Student: The target is a bacterial cytosolic protein.

Target sequence: MTIGSHSHTNTKQIANRLSKIEGHVRSIKEMVLSERDCSEILIQIAAVQSALQKTGKVILEEHLEHCIVEAIREHDQKEPLDKFKDALAKFIR

Starting minibinder sequence: DESIEFRIQKIRMVLEILRSAVEAIRQLAEEAKSESGKESLEWIADHLEGLIDELEDKLEEEEEAAQ

Predicted starting complex, target first:
């Protein structure tokens, strides 16, 4: 893939990550209905939390790349970097 | 909901992303074929370093609060 194809490739990767998380959450629901041990269920919840954090990292990396490209295209305009700073503040909260 | 430890982990993850980006951008600036390309890349790296500095200050505050 070329440099200019990030939006389509990364969207599919992010969606695939979310689809796996969705299936994992559904599996946890079935564990609860089957009355599996609480410790088993909590391990799976922790795994979903970790997967969501990794997905958030991919989204942030893509957003940063986009903001950098936009800043270059607009001849060192700081607005795209300010938007990225705002997104970081929301993610960290 | 959000513990101090969770915020510290997110700040550290963001710092890793930013430091890696600055390093890559500085290297690209050294390899730039034009002065305007070099100046644009260094301008971006400078702004990201400012954000790194702000986040390092925030990380220190959060780590002190966790003691």
């Amino acid at each position: 893939m070329t440099i200019g194809s990030h939006s389509h490739t990364n969207t599919k990767q992010i969606a695939n990550r979310l689809s796996k998380i969705e299936g994992h959450v559904r599996s946890i629901k079935e564990m609860v209905l089957s009355e599996r041990d609480c410790s088993e269920i909590l391990i799976q919840i922790a795994a979903v939390q970790s997967a969501l954090q990794k997905t958030g990292k991919v989204i942030l990396e893509e957003h940063l790349e986009h903001c950098i490209v936009e800043a270059i295209r607009e001849h060192d305009q700081k607005e795209p970097l300010d938007k990225f700073k705002d997104a970081l503040a929301k993610f960290i909260r | 909901d959000e513990s101090i430890e969770f915020r510290i982990q997110k700040i550290r993850m963001v710092l890793e992303i930013l430091r890696s980006a600055v390093e890559a951008i500085r290297q690209l600036a050294e390899e730039a074929k034009s002065e305007s390309g070099k100046e644009s890349l260094e301008w971006i790296a400078d702004h990201l370093e400012g954000l790194i500095d702000e986040l390092e200050d925030k990380l220190e505050e959060e780590e002190e609060a966790a003691q």

Tutor: All structures and outcomes here are computed predictions, not experimental measurements.

Student: Is E54K+K58A, in the binder's second helix, a neutral change for binding?

Tutor: The starting design has no reliable placement on the target, so neither residue has known partners. The pair is predicted to be detrimental, and the start remains our template, the best design so far. Altered surface charge may matter, but neither mutation can be singled out.

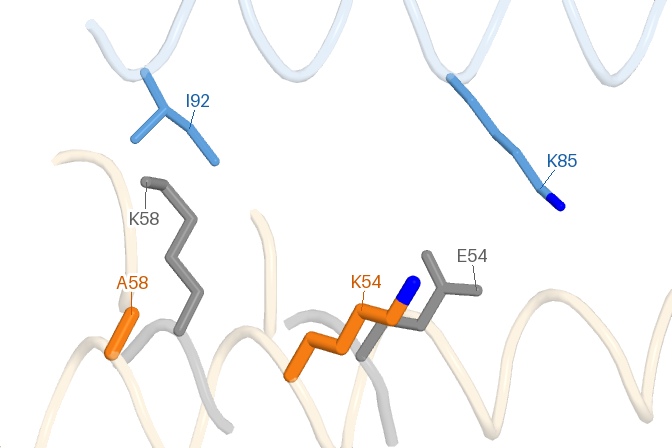
E54K+K58A with target K85 and I92, showing old side chains in gray, new ones in orange and target residues in blue. These views use one predicted model apiece and draw its polar contacts as dashes; the text counts only contacts that most of the models share.

Student: Is K10V, in the first helix, an upgrade or a downgrade?

Tutor: K10's contacts are likewise unknown. The prediction is a downgrade, with the placement still uncertain. Valine is short, uncharged and less suited to helices than lysine, and any of these differences could contribute.

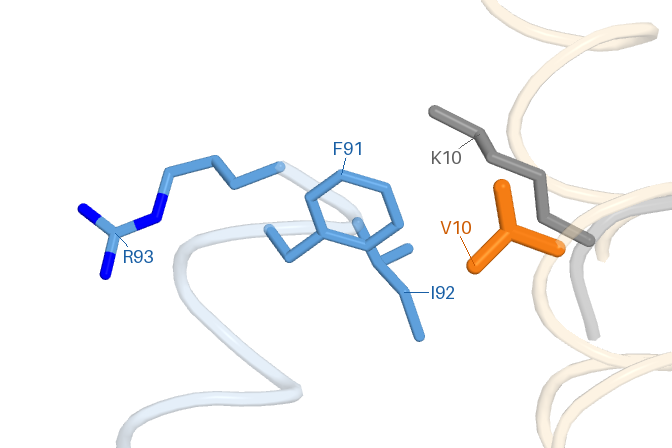
K10V with target F91, I92 and R93.

Student: Would R7K, one turn earlier, be a step backward?

Tutor: R7 has no trustworthy contacts either. In the predictions this is more like standing still, so the template keeps arginine. Both side chains are long and positive, which may make them interchangeable here.

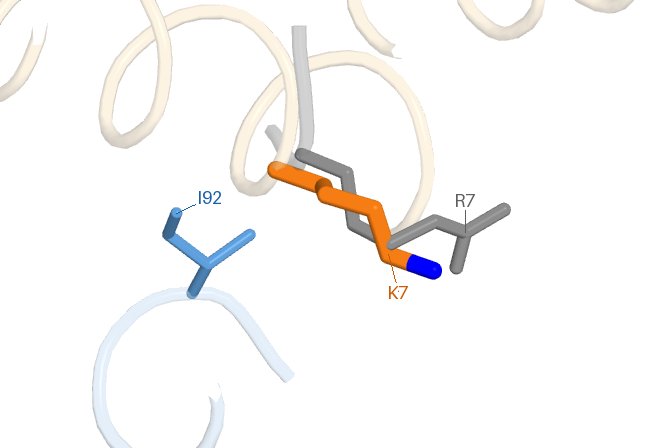
R7K beside target I92.

Student: True or false: Q9Y+M13P, at first-helix positions with no established partners, would cost some binding.

Tutor: True, a loss is predicted, and no clear binding arrangement emerges. Proline lacks the backbone hydrogen that helps hold a helix together, making it the natural suspect, although the tyrosine could also contribute.

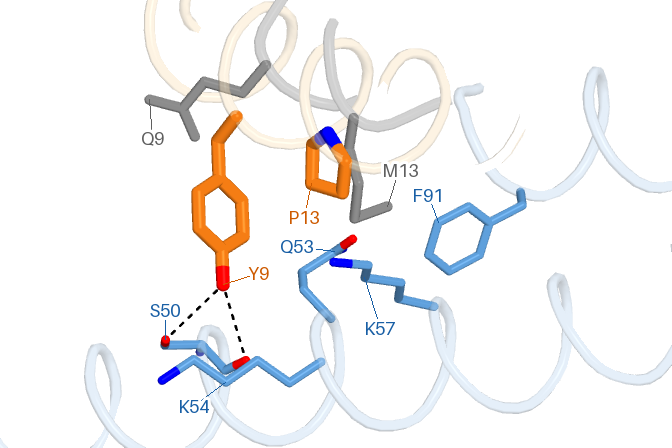
Q9Y+M13P with target S50, Q53, K54, K57 and F91.

Student: Is V14I, also in the first helix, neutral?

Tutor: What V14 touches is unresolved. Yes, predicted binding is about the same, and the template keeps valine. The isoleucine does settle against target L88 and I92, a sensible hydrophobic match, but that brings no clear advantage.

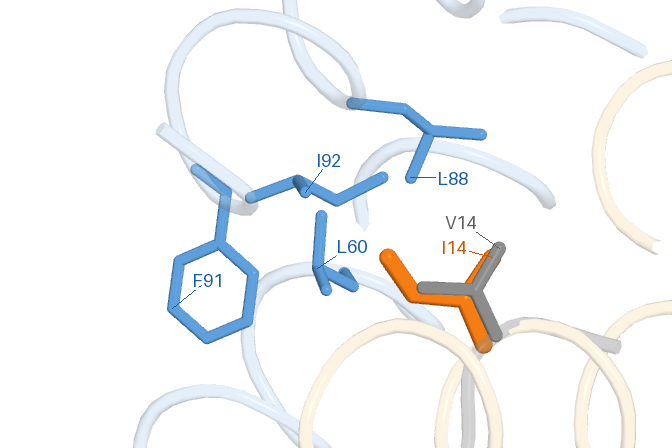
V14I with target L60, L88, F91 and I92.

Student: Is E2D+I17N an upgrade or a downgrade?

Tutor: Both sit in the first helix, without dependable contacts. The design is a predicted downgrade and still cannot be placed reliably. Polar asparagine may spoil a hydrophobic surface at position 17, but its effect is not separated from that of E2D.

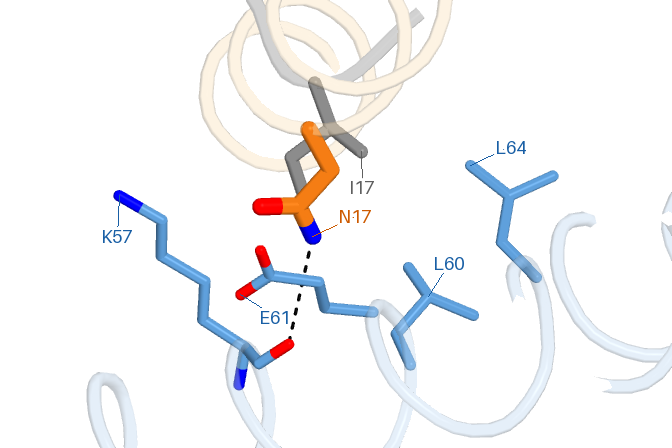
I17N with target K57, L60, E61 and L64.

Student: Would L18A, the next position along, be a step backward?

Tutor: L18's partners are uncertain too. Yes, modelled binding worsens. There are no reliable contacts to explain why, though trimming leucine to alanine could remove packing within the binder or against the target.

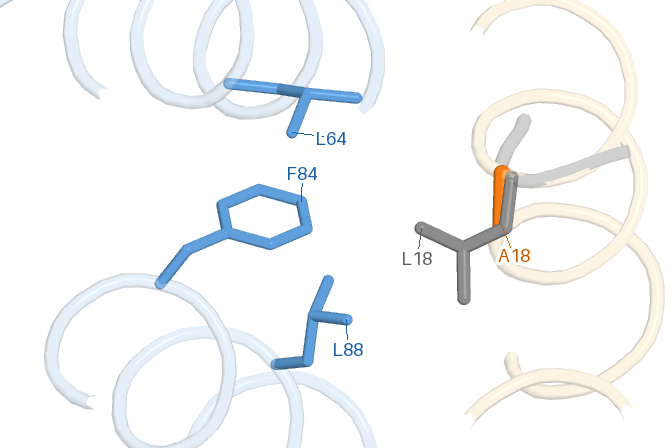
L18A with target L64, F84 and L88.

Student: Back at K10, whose partners are unknown, true or false: K10Y would cost some binding.

Tutor: True, binding is predicted to weaken, and the placement stays unclear. Both a small hydrophobic residue and a large aromatic one fare worse than lysine, suggesting that positive charge or flexible reach matters here.

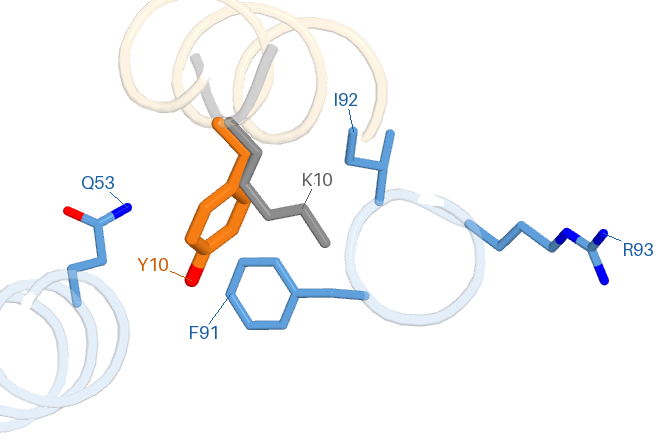
K10Y with target Q53, F91, I92 and R93.

Student: Is L48A, in the second helix, neutral?

Tutor: No contacts can be assigned to L48. The mutation is predicted to be detrimental. The complex remains ill defined, so the reason is a guess: alanine may leave a gap where leucine supports hydrophobic packing.

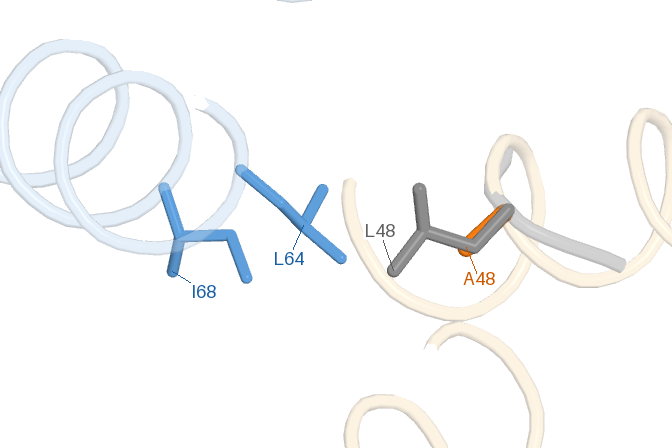
L48A with target L64 and I68.

Student: Is E54M an upgrade or a downgrade?

Tutor: E54 still has no established partner. The prediction is a sideways move, with no clearer placement, and the template is unchanged. The negative charge seems dispensable here, so the loss with E54K+K58A may reflect the added lysine, the removed one, or both.

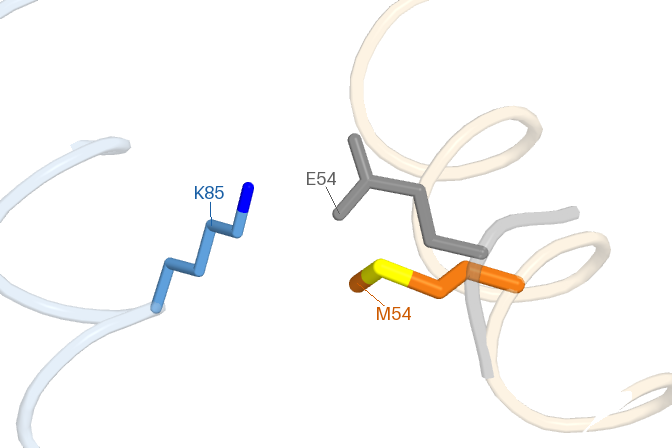
E54M beside target K85.

Student: Would H47Y, also in the second helix, be a step backward?

Tutor: H47's contacts are undetermined. No, it is a large predicted step forward, and this design becomes the template. The binder now has a defined placement: Y47 rests against target L81 and hydrogen-bonds to D82 and to the backbone of L81 and D82. Tyrosine probably suits this spot because its ring covers the leucine while its hydroxyl reaches polar groups alongside.

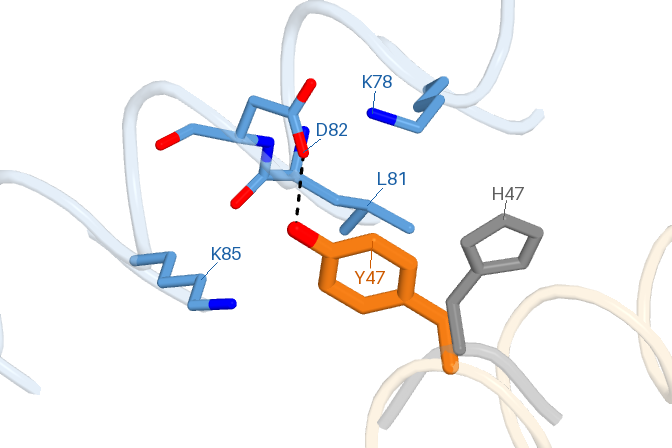
H47Y with target K78, L81, D82 and K85.

Student: True or false: K10R would cost this new template some binding.

Tutor: Here K10 lies against target F91 and I92 and hydrogen-bonds to the backbone of F91, I92 and R93, at the end of the chain. False, predicted binding improves, and K10R joins H47Y in the template.

Arginine keeps those contacts and adds packing and a hydrogen bond with target Q53. Elsewhere, binder F6, M13 and L18 gain packing with target Q49, Q53 and F84, respectively. Arginine's broad, positive tip can probably bridge the chain end and Q53. That fits the earlier losses with valine and tyrosine, which lack a charged hydrogen-bond donor.

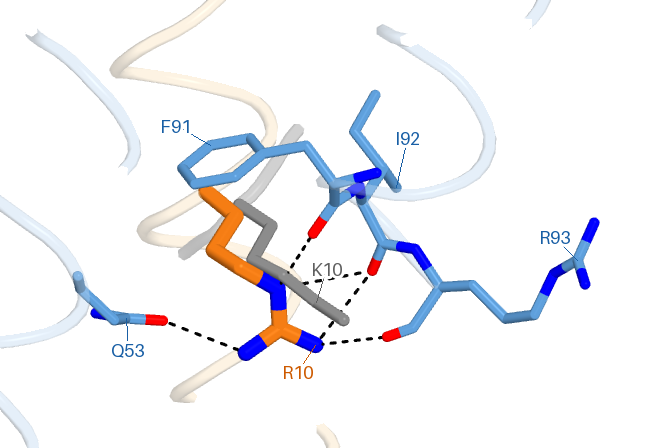
K10R with target Q53, F91, I92 and R93.

Student: Is F6Y, early in the first helix, neutral?

Tutor: F6 leans on target Q49 and Q53. Yes, it is neutral in the predictions and is not kept. Tyrosine preserves the packing and adds a hydrogen bond to Q49, which may do little more than replace bonds to water.

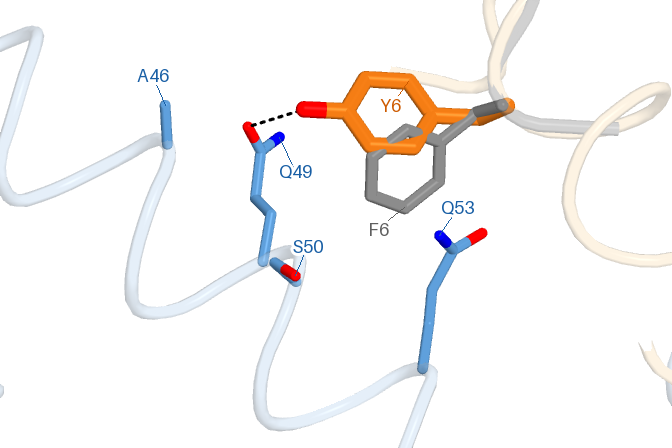
F6Y with target A46, Q49, S50 and Q53.

Student: Is I11V an upgrade or a downgrade?

Tutor: I11, in the first helix, sits against target I92. Neither: computed binding hardly moves, so isoleucine stays. Valine still reaches I92, and binder K58 gains contact with it too. A slightly smaller hydrophobic side chain appears sufficient.

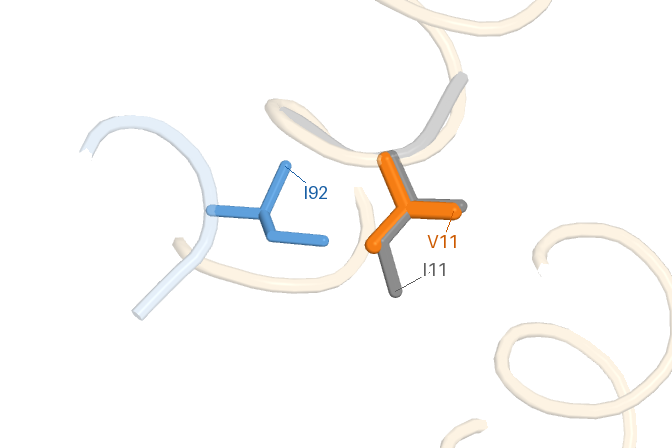
I11V beside target I92.

Student: Would F6Y+Q9E be a step backward?

Tutor: F6 contacts target Q49 and Q53, while Q9, a turn along the helix, hydrogen-bonds to Q53. No, predicted binding stands still, and neither mutation is kept. Y6 retains the packing and again bonds to Q49, but E9 only grazes Q53. Since F6Y alone is neutral, Q9's hydrogen bond probably contributes little.

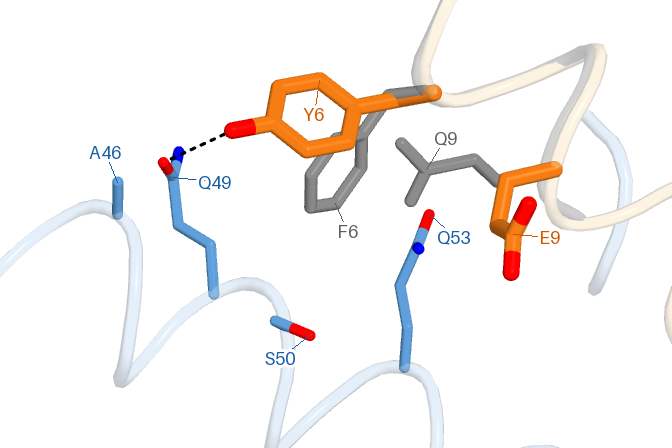
F6Y+Q9E with target A46, Q49, S50 and Q53.

Student: True or false: I11W+L28I, both in the first helix, would cost some binding.

Tutor: I11 contacts target I92, and L28 just brushes target I3. True, and the predicted loss is large, so the template stands.

W11 still meets I92, while I28 has no consistent target contact. Binder R7 loses its packing with I92, although binder L18 gains some with target L88. Given that valine is tolerated at position 11, bulky tryptophan may crowd this area, but L28I could share the blame.

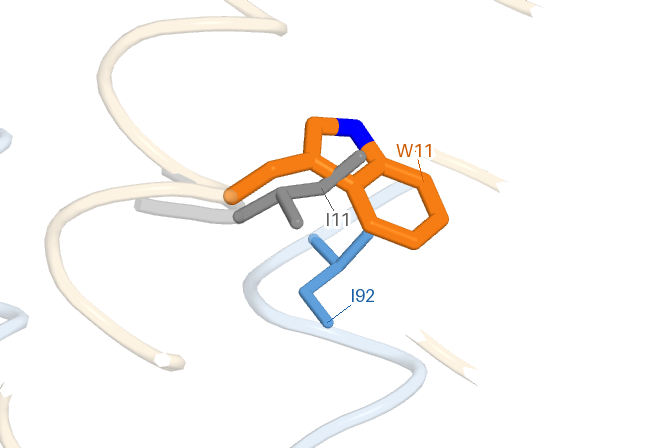
I11W beside target I92.

Student: Is V14G+S40R neutral as far as binding goes?

Tutor: V14, in the first helix, nestles against target L88, F91 and I92. S40, in the second, hydrogen-bonds to target Q77. No, the pair is predicted to be beneficial, and both mutations enter the template.

R40 hydrogen-bonds to the backbone of target A71, I72 and E74, lies along Q77 and bonds to it through its own backbone. G14 keeps only a faint contact with L88, while binder I17 and K58 gain packing with target L64 and I92, respectively. Arginine may satisfy exposed carbonyls where a target helix ends. Glycine might allow a closer fit or be a cost that arginine outweighs; neither mutation is tested alone.

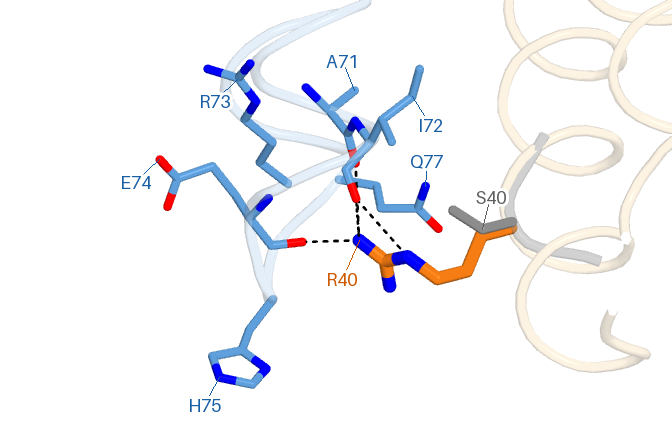
S40R with target A71, I72, R73, E74, H75 and Q77.

Student: Is I44E, in the second helix, an upgrade or a downgrade?

Tutor: I44 fits against target A71, I72 and L81. It is a predicted downgrade and is not kept.

Glutamate still contacts L81 and forms hydrogen bonds to target Q77 and the backbone of I72, but the packing with A71 and I72 goes. Binder W43 also loses its packing with L81, although binder E16 and A21 gain contact with target K57 and L64, respectively. The new bonds probably cannot repay the cost of putting a charge on a hydrophobic patch.

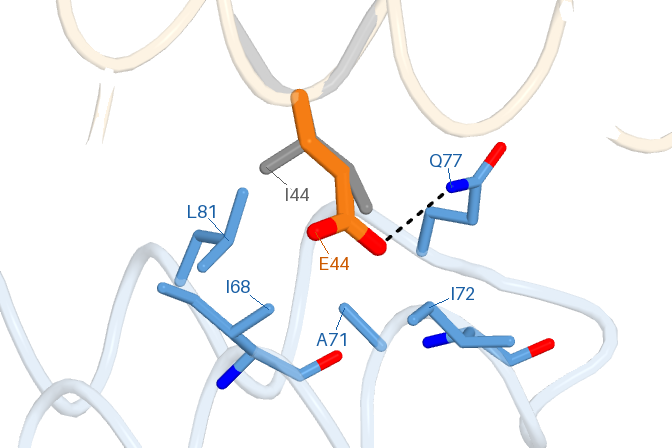
I44E with target I68, A71, I72, Q77 and L81.

Student: Which design comes out best overall?

Tutor: The one carrying K10R+V14G+S40R+H47Y. Its predicted binding is far better than the starting design's, and its interface is modelled with confidence.

Final sequence: DESIEFRIQRIRMGLEILRSAVEAIRQLAEEAKSESGKERLEWIADYLEGLIDELEDKLEEEEEAAQ

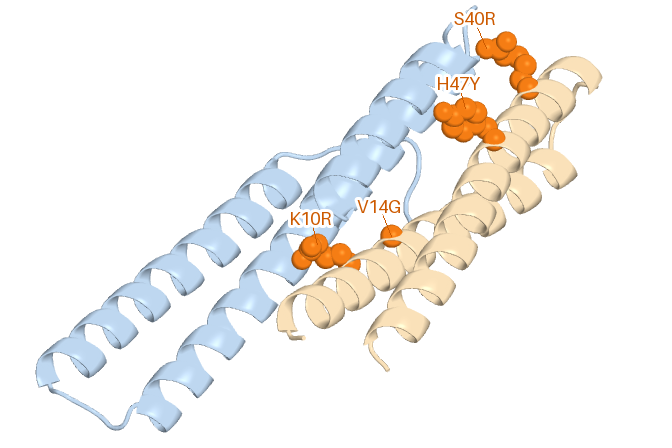
The whole final complex, with the target pale blue, the binder pale orange and side chains that differ from the start as orange spheres.

Student: So what does this target want from a binder?

Tutor: The predictions favor hydrophobic packing along both helices, flanked by side chains that also donate hydrogen bonds. The clearest cases are tyrosine at binder position 47, against target L81 and D82, and arginine at 10, linking target Q53 to the backbone of F91 through R93. Arginine at 40, reaching the target backbone around I72, is favored together with glycine at 14.

For the packing, the predictions favor a hydrophobic residue at 44, facing target A71, I72 and L81. In the final model, binder I17 meets target L60 and L64, and binder L18 meets target F84, which may explain the earlier losses involving those positions. Binder I11 and L55 cover target I92, with valine also tolerated at 11. By contrast, an extra hydrogen bond at 6 makes little predicted difference, and the one at 9 seems dispensable.

The predictions argue against valine or tyrosine at 10, shrinking the binder's leucines at 18 or 48 to alanine, and glutamate at 44. Proline at 13, asparagine at 17 and tryptophan at 11 also look risky, though each appears only alongside another mutation.